# Tuning a minibinder against an FMN reductase

The target is FMN reductase (NADPH) from Propioniciclava.

Target sequence: MARILSVLSAPGPGSRTDAVGVRAARRLAGLGHDVTDLAIRDLPADALLWRDVGHPAVAAALDRVEHADALIVTSAVYQSSFTAPVKAFLDLFPMNGLRDKFVLPFMVGGSAGHVLALDYALRPVLQSLAPTHVAAGRYILAAGVLLDAEGRVGFEESAAADIDRATADFAAQLGGPDRELRWAS

Starting binder sequence: MERFIIRDTADLAALNKLLVARLPSSRRQFQRLVNNPKSTLEDVIAAFKEVASKFGIEVEEEQ

The two are predicted to dock like this:
């Protein structure tokens, strides 16, 4: 059982972007992991922007990161990249702030032309924080995330399968490099 | 001849890794596509096919 922090980056509740992270978090919780959410929008914007690591809300968020074994990081695609709130949050981390942690990244975008943004924009930033492992994750087309007027979420079958497969692979990796198995074959 | 079939975005990500491993200079080419807000899926696939052809890899989209 791992302590998993799901970092949600949408500017408001009820977003297609956050729904991807929520699905992955629910599946990991169903496997027996201790999963909690951290919505970046709940942090003070000025403290995020100016790296006020002494602000009580920021300090509490960083403490949760420190005690997590793993993070889920979910971002929309803005400007061919991940979003400013995600960068501002990650900029609060100390040197090697993801040491000993596993990271599952997701990006959600409206255009398949930006499919590589996860690997070319987000992954390098995550790797710079020295995590044990950054999982493959997935780029999810926003059209595959169905959000009704009540905030209920559905997923097109291919989007659901992509999220679930990335999450299952990640869960397997949480056993660490000594996760032995039947080798095997 | 090696074949690679694209079914979803995971296949695109896997193909990117394969092509960059074979031709590291292609990373910059693909980065320019990501950084261009007007890039389409067709643009990405065309660039992949161009690089893949240098290594005998036939790239196909599943219809």

All structures and binding outcomes here are computed, so experiments could tell a different story.

## 1. T9S

Problem: How does T9S, in the binder's first helix, compare with the start?

Solution: It ranks better and is kept. The starting design has no reliably modelled placement, whereas S9 rests against target Y139 and hydrogen-bonds to its backbone. Serine retains threonine's hydroxyl without the methyl group, which may ease its approach to this target strand.

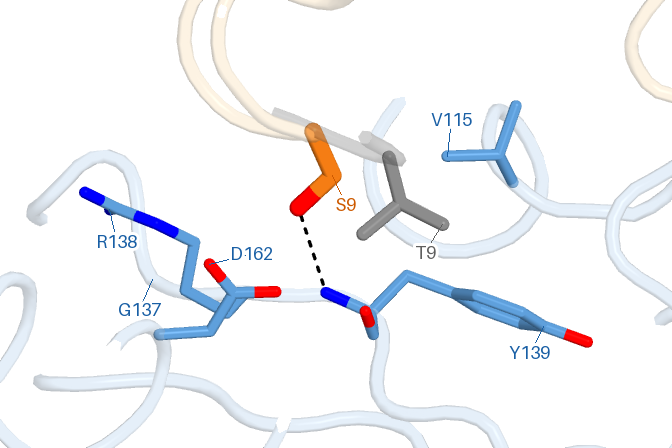
T9S near target R138 and Y139, with the old side chain gray, the new one orange and target residues blue. Here and below, any dashes link polar atoms that lie close in one sampled model; the discussion ignores those that don't recur across predictions.

## 2. A13R

Problem: What happens with A13R, a turn further along the first helix?

Solution: The candidate ranks worse and is dropped. A13 only grazes target D119, and with arginine the binder's placement becomes uncertain. Arginine could in principle pair with D119, but target R123 is also nearby and might repel it.

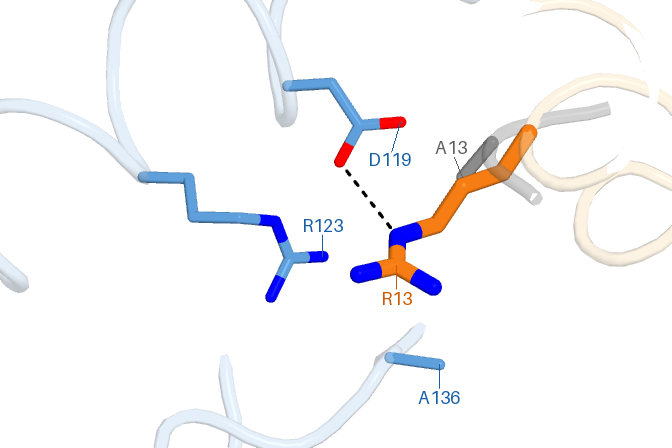
A13R beside target D119, R123 and A136.

## 3. L41N

Problem: How does L41N, in the binder's third helix, fare?

Solution: It ranks far worse and is discarded. L41 lies against A112 in a target loop, while the asparagine candidate has no dependable pose. A polar amide is probably a poor substitute for leucine at this nonpolar contact.

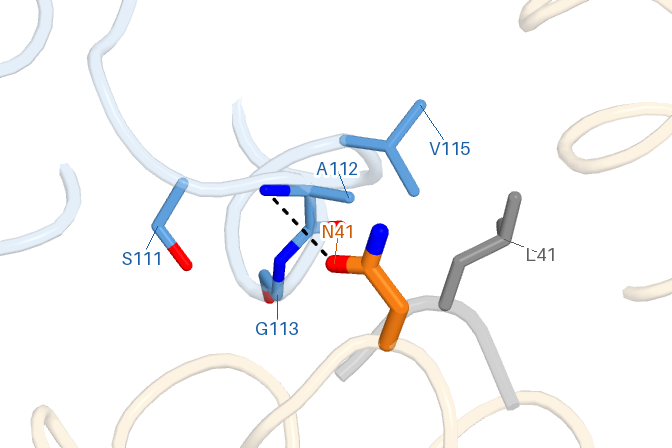
L41N by target S111, A112, G113 and V115.

## 4. A10E

Problem: What does A10E do in the binder's first helix?

Solution: This change ranks far worse, so alanine stays. A10 sits against target R138, but with glutamate the model cannot place the binder confidently. Opposite charges look attractive here, yet the space may be too tight for the longer side chain.

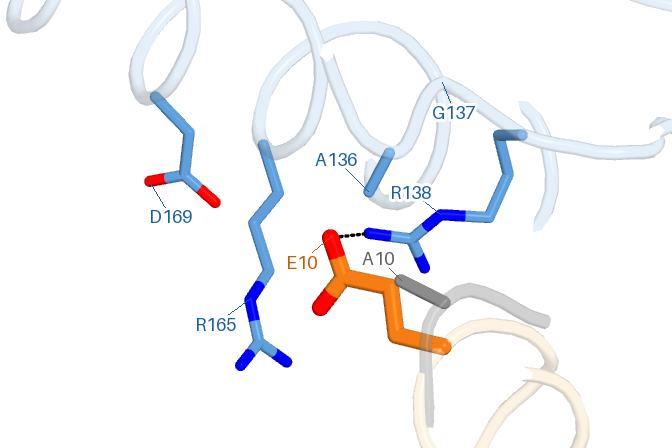
A10E near target R138, R165 and D169.

## 5. R27Q

Problem: Does R27Q, in the binder's second helix, alter the ranking?

Solution: The ranking is about the same, and R27 remains. Both side chains lean on target Y120, suggesting that this contact does not need a positive charge.

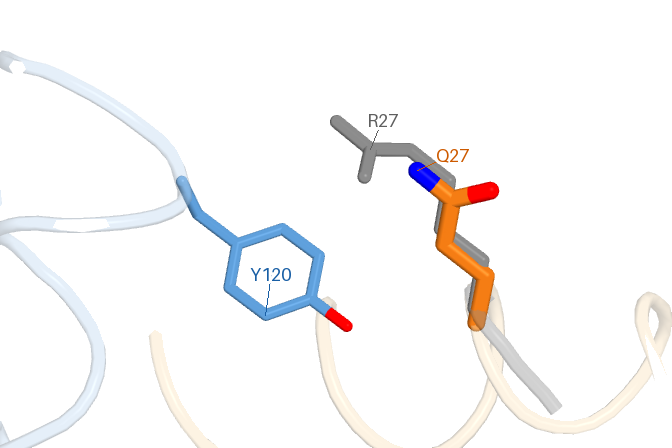
R27Q next to target Y120.

## 6. N16M

Problem: Where does N16M, in the binder's first helix, rank?

Solution: It ranks far worse and is rejected. N16 both touches and hydrogen-bonds to target Y120, and methionine leaves the pose uncertain. Its longer, nonpolar side chain cannot reproduce the amide's hydrogen bonding, a plausible reason for the loss.

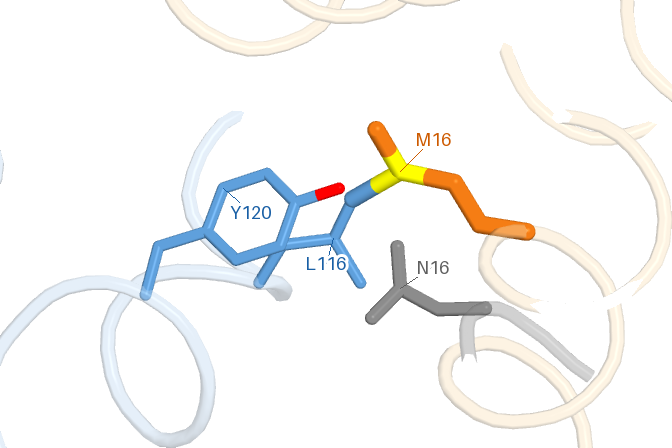
N16M with target L116 and Y120.

## 7. N16K

Problem: How does N16K fare at the same position?

Solution: Lysine also ranks far worse, so N16 stays. Again, no reliable pose replaces the one with asparagine bonded to target Y120. Since lysine can donate hydrogen bonds, the two results suggest a need for the amide's particular length and geometry.

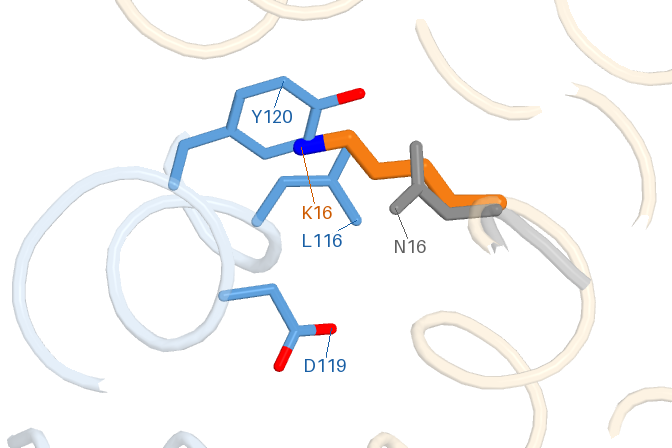
N16K laid onto the earlier design's pose, near target L116, D119 and Y120.

## 8. A13I

Problem: What is the effect of A13I in the binder's first helix?

Solution: The candidate ranks about level with the best design so far and is not kept. I13 reaches target L118 and D119, where alanine only brushes D119. Binder N16 gains contact with target L116, but binder K17 comes near the like-charged target R123, which may offset the added packing.

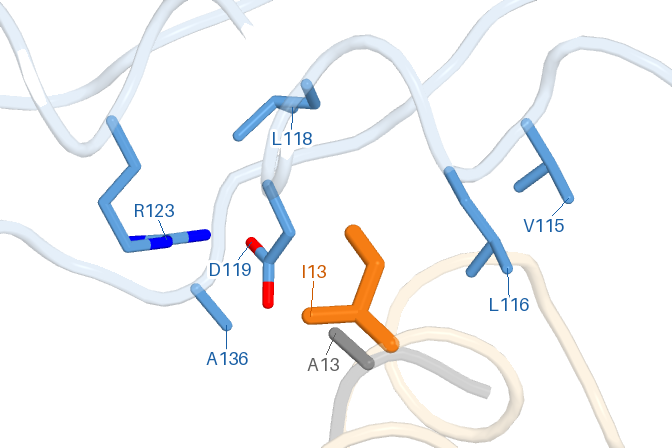
A13I among target L116, L118, D119 and R123.

## 9. A13Y

Problem: How does A13Y compare with alanine at this position?

Solution: Tyrosine ranks far better and joins T9S in the best design so far. Alanine's glancing contact with target D119 gives way to packing against D119, R123 and A136. A broad, uncharged ring seems to cover this surface in a way that neither arginine nor isoleucine can.

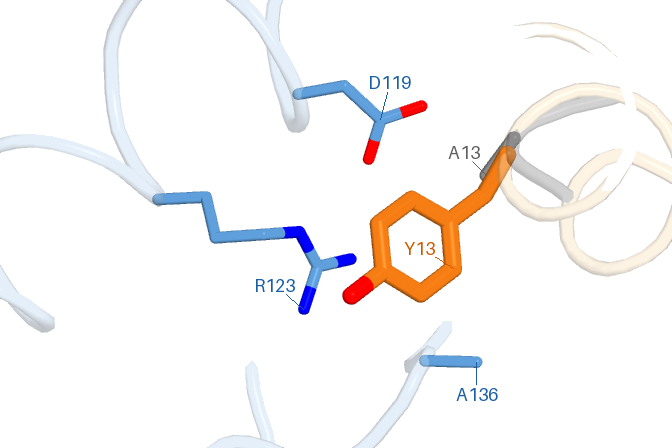
A13Y alongside target D119, R123 and A136.

## 10. N35L

Problem: What follows from N35L in the binder's second helix?

Solution: The ranking is essentially unchanged, and N35 stays. Either residue only skims target S80, so polarity probably matters little at this edge of the interface.

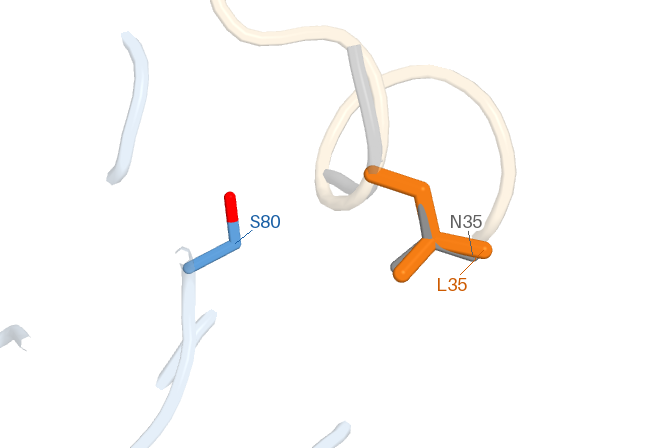
N35L near target S80.

## 11. L18F

Problem: How does L18F, in the binder's first helix, perform?

Solution: It ranks about the same and is set aside. Neither side chain makes lasting contact with the target. Elsewhere, binder R7 settles against target R165, adding contact but also bringing positive charges together.

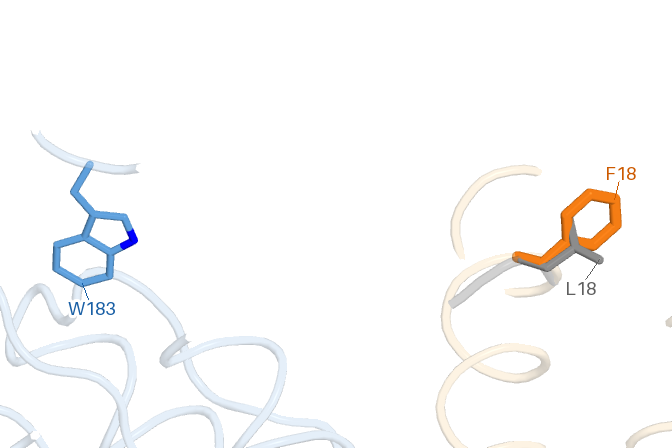
L18F, shown with target W183.

## 12. F48L

Problem: Where does F48L, in the binder's third helix, place the candidate?

Solution: It ranks better and is carried forward. F48 touches target L116, while L48 has no persistent target contact. Binder Y13, however, leaves target R123 and A136, meets V115 and L116, and hydrogen-bonds to the V115 backbone. The smaller leucine may help indirectly by making room for this arrangement.

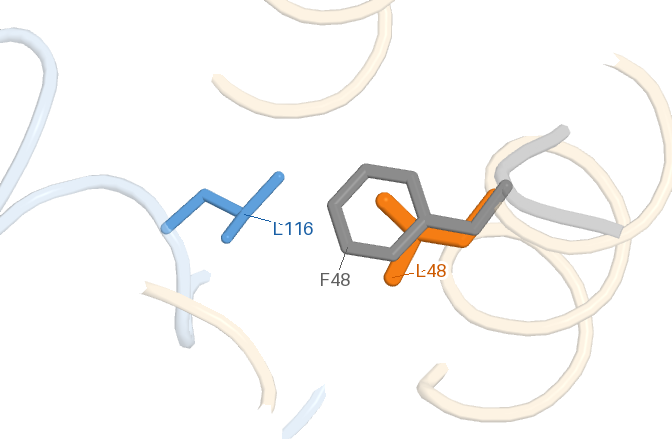
F48L with target L116.

## 13. S39A

Problem: What comes of S39A, in the loop before the binder's third helix?

Solution: The candidate ranks better and becomes the best design so far. S39 rests on target G113, whereas A39 only lightly meets S111 and G113. A backbone hydrogen bond between binder N36 and target H114 also disappears. These contacts do not explain the improvement.

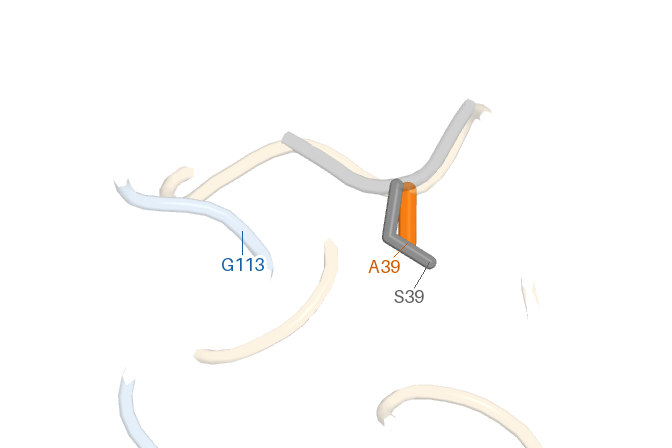
S39A beside target G113.

## 14. V34I

Problem: How does V34I fare in the binder's second helix?

Solution: Isoleucine ranks worse, so V34 is retained. Both residues make a backbone hydrogen bond to target S80 and nestle against L116, A117 and Y120. Binder V44 even gains contact with target V115. The contacts show no clear cause, though the extra carbon may crowd a snug site.

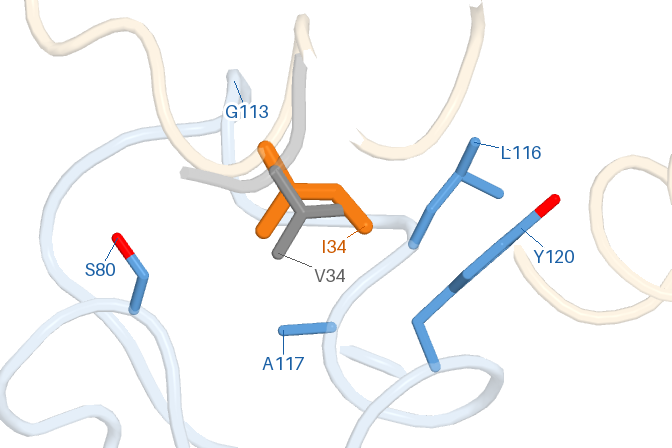
V34I among target S80, L116, A117 and Y120.

## 15. L41M

Problem: What does L41M do in the binder's third helix?

Solution: It ranks far worse and is dropped. M41 keeps leucine's contact with target A112 and reaches V115, as does binder V44. Binder R7 moves away from the like-charged target R165, but binder N16 loses its hydrogen bond to target D119, which may contribute to the decline. Together with L41N, this suggests that leucine's shape matters as well as its nonpolar character.

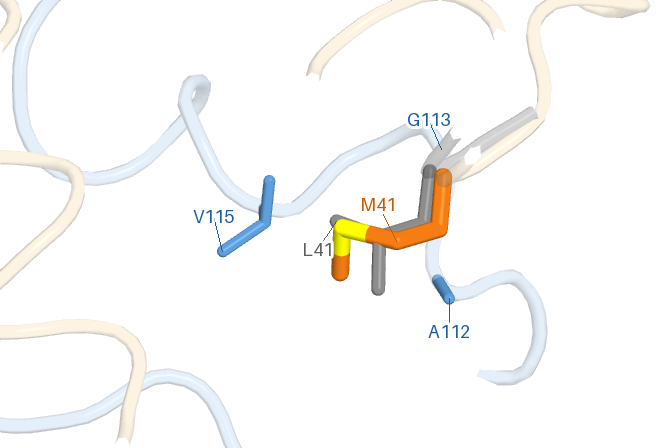
L41M by target A112, G113 and V115.

## What the predictions favor against this target

The best design overall combines T9S, A13Y, F48L and S39A. It ranks far better than the start and has a confidently predicted interface.

Final binder sequence: MERFIIRDSADLYALNKLLVARLPSSRRQFQRLVNNPKATLEDVIAALKEVASKFGIEVEEEQ

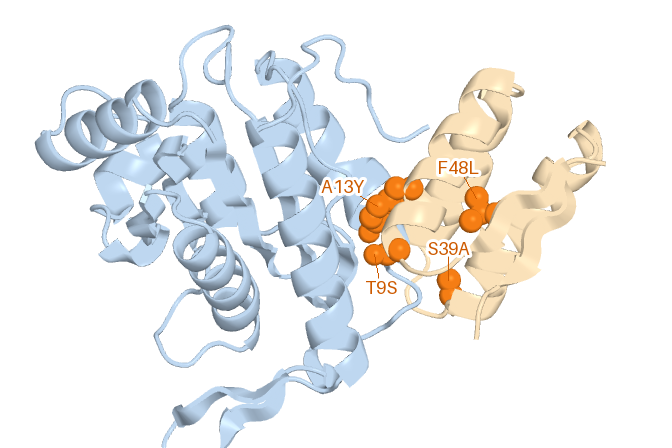
The final complex, with the target pale blue, the binder pale orange and side chains that differ from the start as orange spheres.

The modelled interface centres on the target helix running from V115 to Y120. The predictions favor tyrosine at binder position 13, covering target V115, L116, L118 and D119, and asparagine at 16, hydrogen-bonding to D119 and Y120. Binder R27, F30, Q31 and V34 also surround target Y120, while binder L12, V44 and L41 meet target V115, L116 and A112 respectively. Among the nonpolar options tried, valine is preferred at binder position 34 and leucine at 41.

Along the target strand holding R138 and Y139, small binder residues are favored: serine at 9 for its hydrogen bond and alanine at 10 for close packing. Binder D8 forms salt bridges with target R138 and R165, though it is untested. Smaller side chains also rank better at binder positions 48 (leucine) and 39 (alanine), while 18, 27 and 35 tolerate the changes tried.

The binder changes to avoid, by these predictions, are glutamate at 10, arginine at 13, methionine or lysine at 16, isoleucine at 34, and asparagine or methionine at 41.